The starting design is a nanobody of 117 residues, directed at the preprotein translocase subunit SecA from Bacillaceae, possibly just one domain of it. Every structure and outcome here is computed, and none is measured in a laboratory.

Target sequence: MFVVYFFENKNLLLTQLLRHVPSVGEDLKIKGRKGKVSSVTNVEEQKFHVQIVLETVKKTTLVSAADNSKKKKR

Starting design: QVQLVESGGGLVQPGGSLRLSCAASRSISSMYEVGWYRQAPGKERESVASHNRDVGIIYADSVKGRFTISRDNAKNTVYLQMNSLKPEDTAVYYCTTLEANGIDYSWGQGTQVTVSS

Backbone model:
């Protein structure tokens, strides 16, 4: 079992006990938010720090099909 | 930066007991994780016991049933009760903490535990 610490930058999101350490590029759901593993660091024998890039929340309007695909970095 | 000072180490015979203490310079009730690591000569540092906010208390398999981690938030102190000590428990024991919003661990200077006849 590995102790896996999930971070968004310097924000500790949670810790889990896992049989397998997540891989870079893996999709995950953390506290109800979708994200992707951006890095994995072994910090101790059985402890890993995993950086997550969480999905940006977007509001979709019902006028809807006319909505521009404006992607803003957040 | 939290400072950690371990005490309670020493020389003990196999089957004996020791209680390690770790005094923290700041409140441990706000820490996300507190724990104990050890390093024996020629070996890698290993986690012994930790108390993590999300997953609870975790012991290394080699110490389960013999060691107990505890804390006293009012005294800002973390403890490791070590019973039924074996020669393979000989190591320097380090107290560690992880802040709730931090990525870096704080480490004490360590206290020597020697289990020998």

Numbering is sequential along each chain, not by an antibody scheme, and residues are the binder's unless marked as the target's. Y32, N52, D54 and V55, from CDR1 and CDR2, gather around target T15 on an exposed strand. E33 hydrogen-bonds to target Y5 and forms a salt bridge with target K47. CDR3 lies against target Y5 and F7, while framework residues meet target E44.

The first design combines N52D and E99R. N52 hydrogen-bonds to target T15, and E99 has no steady partner. Carrying both, the binder is predicted to interact far more weakly than the starting design. No reliable pose emerges. Aspartate cannot donate a hydrogen bond as asparagine does, which may matter here.

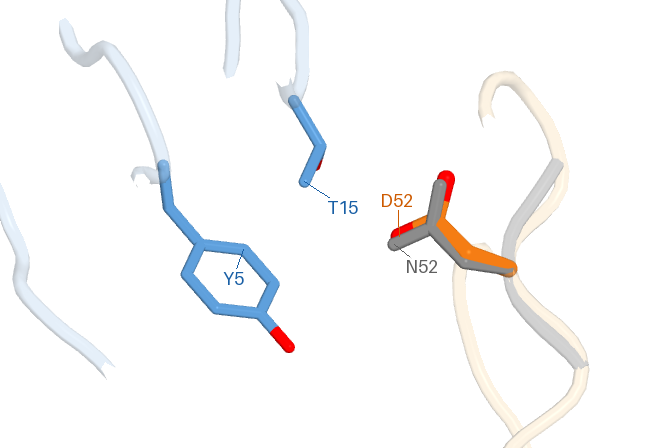
N52D overlaid near target Y5 and T15, with the old side chain gray, the new one orange and target residues blue. Throughout, dashed lines are the polar contacts of just the one model drawn; some don't hold up in repeat predictions, and the text doesn't count them.

Next come A100S and I103P in CDR3, where A100 grazes target L12 and I103 rests on target F7. Adding them should make binding tighter. S100 forms a backbone-to-backbone hydrogen bond with target L12, and P103 leans on target K10. Proline may stiffen the loop in a shape suited to pairing with the strand. Both substitutions are carried forward.

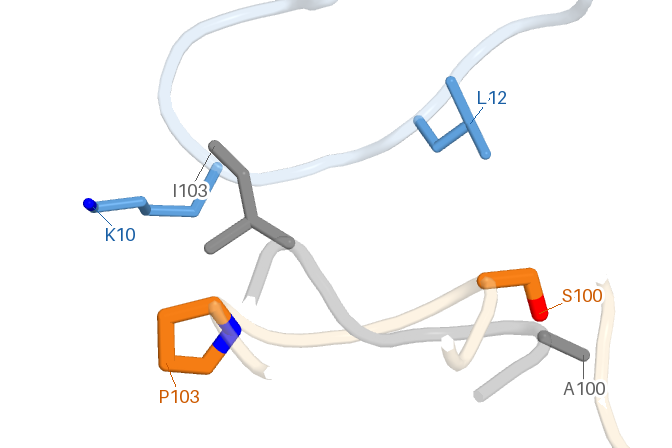
A100S and I103P overlaid beside target K10 and L12.

N52Y, D54Y and S100I replace two hydrogen-bond partners of target T15 and one of target L12. Following these substitutions, the complex shows severely impaired binding in the prediction. The binder finds no convincing position, perhaps because three bulky side chains crowd the strand.

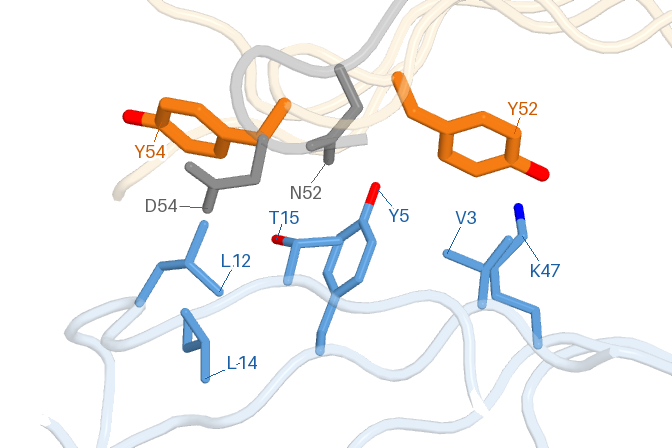
N52Y and D54Y near target L14 and T15.

L98I and N101D alter a leucine lying on target Y5 and an asparagine brushing target N11. With them in place, the binder is expected to fall far short of the running best. I98 still meets target Y5, but D101 has no steady contact and the S100 backbone bond disappears, suggesting a disturbed loop.

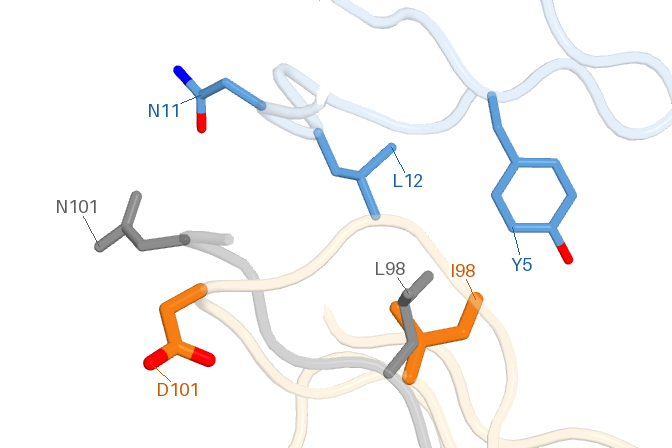
L98I and N101D near target Y5, N11 and L12.

Y32R and D54G change two residues that hydrogen-bond to the backbone of target T15. For this variant, the computed strength of binding shrinks sharply. Its pose is uncertain, plausibly because both bonds are disrupted at once.

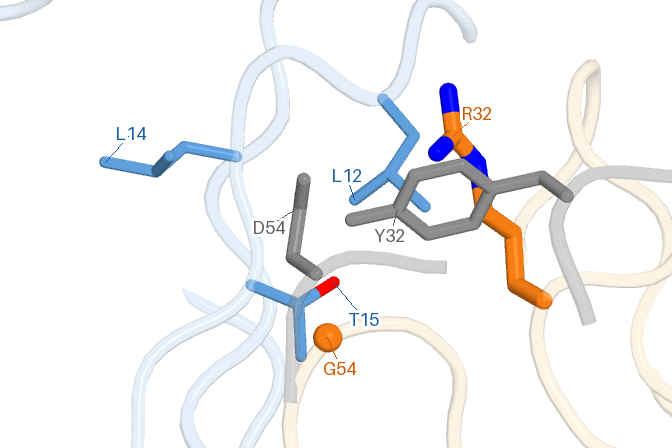
Y32R and D54G near target L12, L14 and T15.

I58F, S100H and P103Y put aromatic rings at positions touching target V3, L12 and K10, respectively. Our model estimates that they greatly diminish binding. With no dependable pose, crowding is only a guess at the cause.

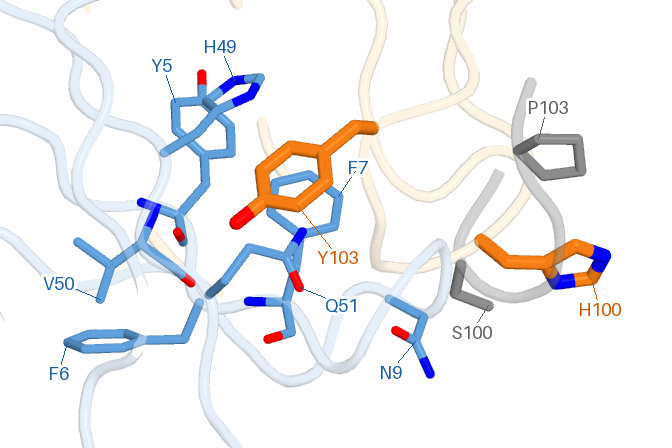
S100H and P103Y overlaid near target Y5, F7 and H49.

The next design has D54N, G102D and P103K. D54 sits on target L14 and T15, G102 grazes target K10, and P103 rests against that lysine. Carrying these, the binder forms a weaker predicted interaction than the running best. N54 keeps the bond to the target T15 backbone but leaves target L14, and N52 loses its hydrogen bond. K103 shifts to target F7, possibly repelled by target K10.

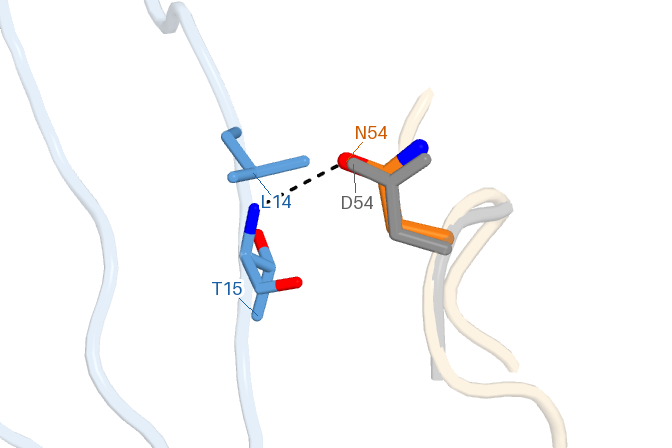
D54N beside target L14 and T15.

N52K and P103K place lysines at positions touching target T15 and K10. Adding them should make binding much weaker. The binder adopts another pose, with K52 hydrogen-bonding to target V21 and S23. A long, charged side chain may not fit where N52 sat.

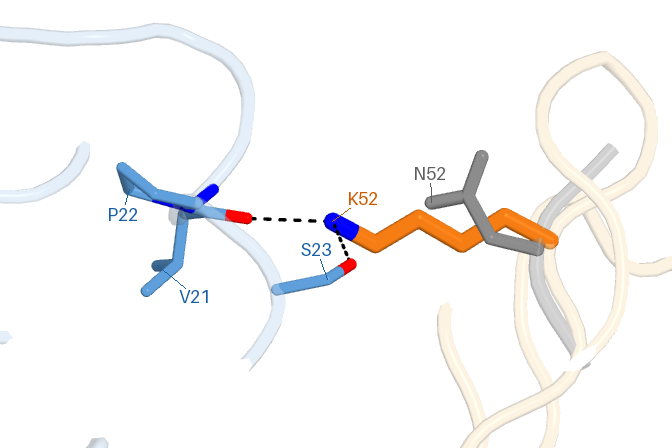
N52K overlaid near target V21, P22 and S23.

D54F and G102D revisit the aspartate on target L14 and T15 and the glycine near target K10. Following them, the modelled complex shows improved binding. F54 gives up a hydrogen bond but covers target L13, L14 and T15, and Y32 gains contacts with target Y5 and L14. D102 only grazes target K10, so burying the leucines is the likelier explanation. This becomes the running best.

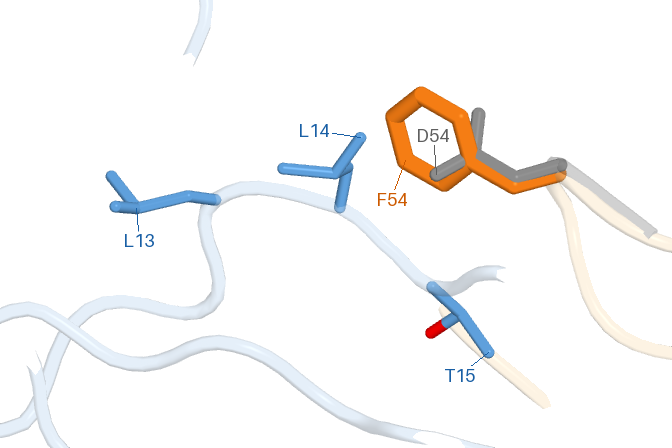
D54F beside target L13, L14 and T15.

S100G and D102G change the serine paired with target L12 and the aspartate near target K10. With both in place, the binder is predicted to underperform the running best by a wide margin. G102 gains a backbone bond to target K10, but position 100 loses its own, and Y32 lets go of target Y5 and L14. Two glycines probably leave the loop too flexible.

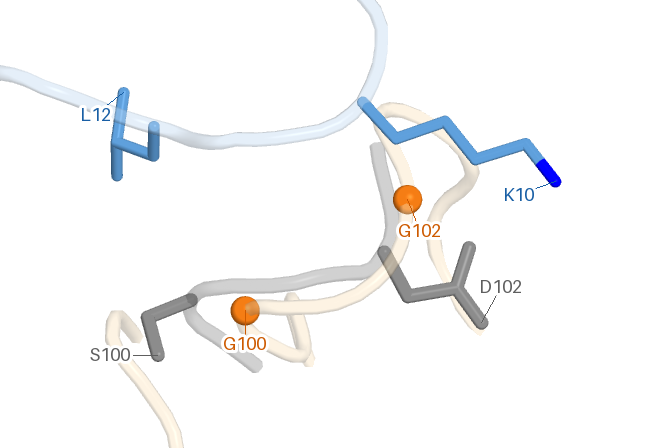
S100G and D102G near target K10 and L12.

D102S and Y105Q affect light contacts, with target K10 and with target Y5 and K47, respectively. For this variant, predicted binding strength drops steeply. No pose is trustworthy, and such marginal contacts do not explain the loss.

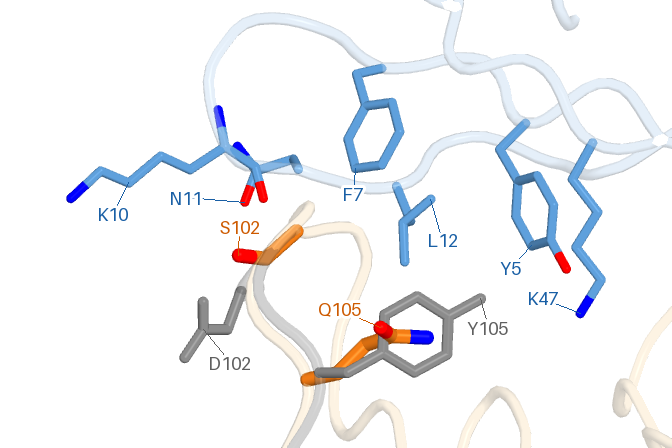
D102S and Y105Q overlaid near target Y5, K10 and K47.

Y32E and P103W replace a tyrosine spanning target Y5, L12, L14 and T15 and a proline now on target F7 and K10. Our model estimates a large loss of binding. The placement is uncertain, but glutamate seems a poor match for those leucines, and tryptophan lacks proline's constraint on the backbone.

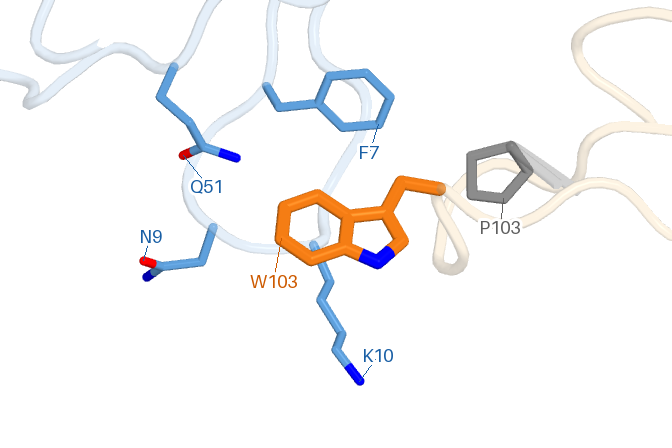
P103W near target F7, N9 and K10.

E33S, N101S and D102S alter the glutamate linking target Y5 and K47, plus two residues skimming target K10. Carrying them, the binder is expected to interact far more weakly than the running best. It has no settled pose. Serine cannot form the salt bridge, making E33S a natural suspect.

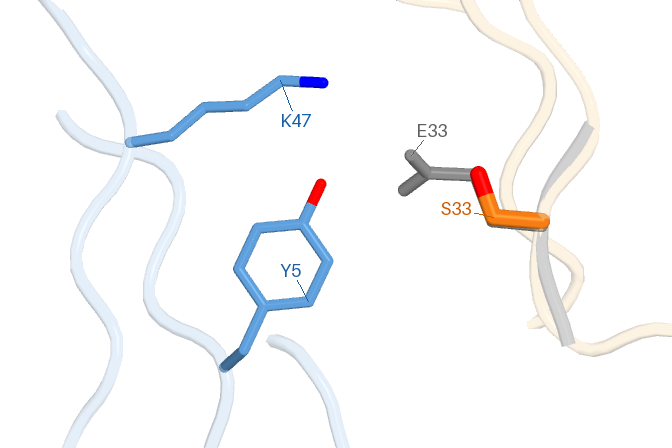
E33S overlaid near target Y5 and K47.

S50P, F54I and D102E change the ring covering target L13 to T15 and residues grazing target K47 and K10. Adding them should weaken binding greatly. No clear pose results. Proline may distort the base of CDR2, and isoleucine offers less surface than phenylalanine.

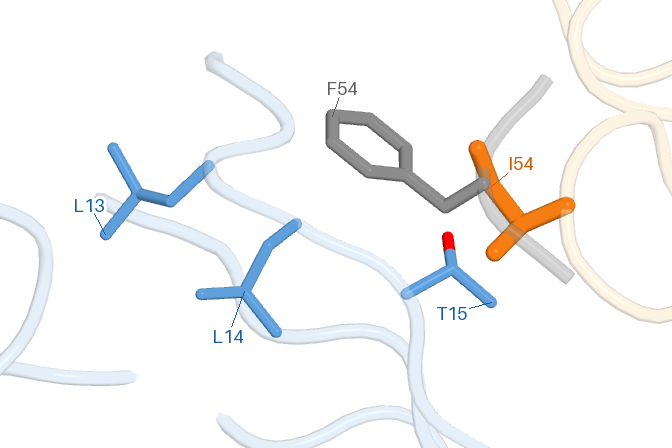
F54I near target L13, L14 and T15.

I58L and D102A modify a contact with target V3 and a faint one with target K10. Following them, the complex shows heavily impaired binding in the model. The pose is unreliable, and the contacts offer no clear reason for such a large effect.

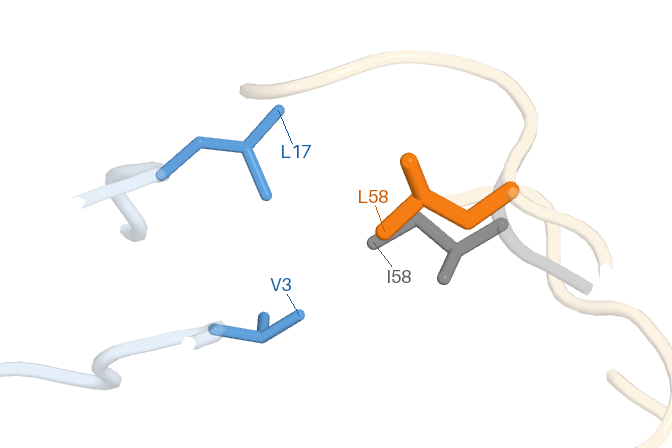
I58L near target V3 and L17.

Y32R and N101Y replace the tyrosine on the target's L12 to T15 stretch and the asparagine brushing target K10 and N11. With them in place, the binder roughly matches the running best in the prediction. It binds differently, however: R32 forms a salt bridge with target E26, and Y101 nestles among target F6, L18, P22 and L28. This says little about the original site, and the running best is kept.

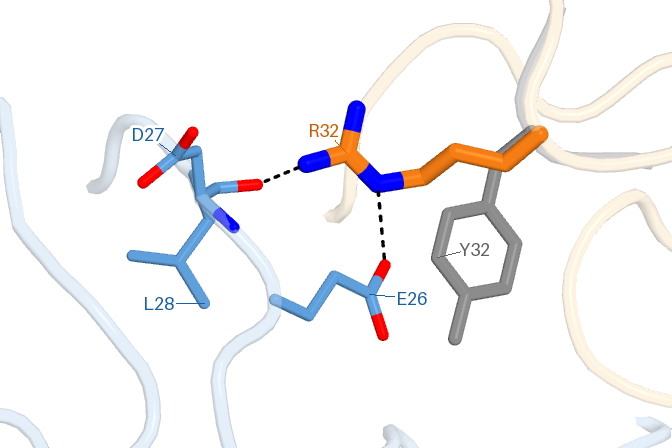
Y32R overlaid beside target E26, D27 and L28.

N52E, I58F and L98W enlarge residues touching target T15, target V3, and target Y5 and L12, respectively. For this variant, computed binding strength falls a long way. No credible pose appears, perhaps because these sites lack spare room.

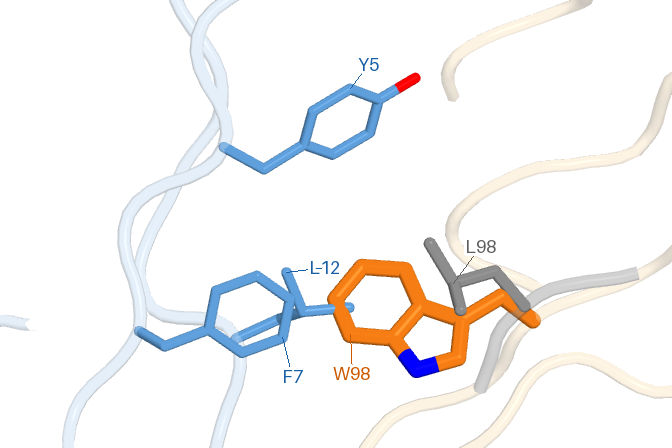
L98W overlaid near target Y5, F7 and L12.

Y32W, F54D and E99R change both rings on target L14 and T15, along with a glutamate grazing target L12. Our model estimates that they boost binding. W32 lies across target L12, L13 and L14 and hydrogen-bonds to target T15, while D54 regains its bond to that threonine's backbone. R99 makes little contact. Tryptophan may take over covering the leucines, freeing position 54 for polar work, though the three effects cannot be separated. All three are kept.

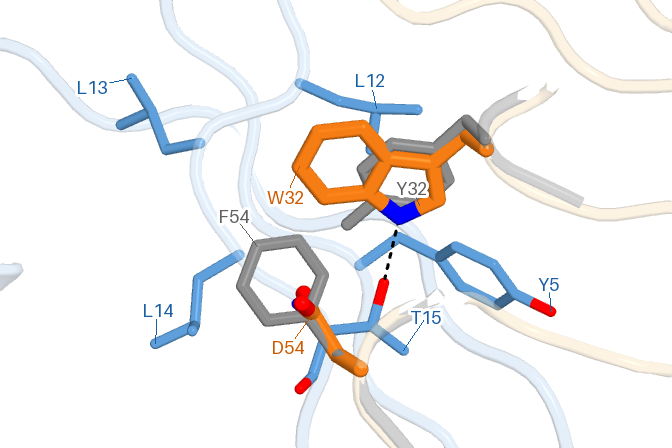
Y32W and F54D beside target L12, L13, L14 and T15.

This design is the overall best, with a confidently modelled interface and far better predicted binding than the start. It retains Y32W, E99R, A100S, G102D and I103P, and D102 now pairs with the backbone of target K10.

Final design: QVQLVESGGGLVQPGGSLRLSCAASRSISSMWEVGWYRQAPGKERESVASHNRDVGIIYADSVKGRFTISRDNAKNTVYLQMNSLKPEDTAVYYCTTLRSNDPDYSWGQGTQVTVSS

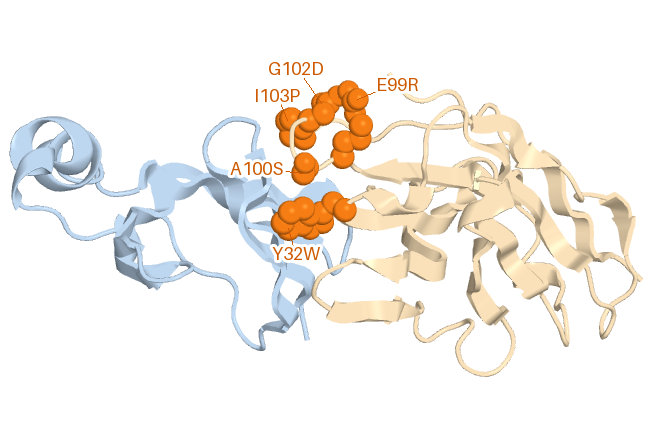
The final complex, with the target pale blue, the binder pale orange and side chains that differ from the start as orange spheres.

For this target, the predictions favor a binder that covers the target's L12 to L14 stretch and hydrogen-bonds to target T15. That calls for a large aromatic at position 32, asparagine at 52, and either aspartate or phenylalanine at 54, depending on its neighbors. They also favor keeping E33 against target Y5 and K47, aliphatic side chains at 55, 58 and 98, and a CDR3 with S100, D102 and P103 that pairs with the target backbone.

They disfavor charge or bulk at 52, charge at 32 in this pose, replacing P103, and extra glycines in CDR3. Because substitutions always come in groups, these preferences are inferences about combinations rather than proof for any single residue.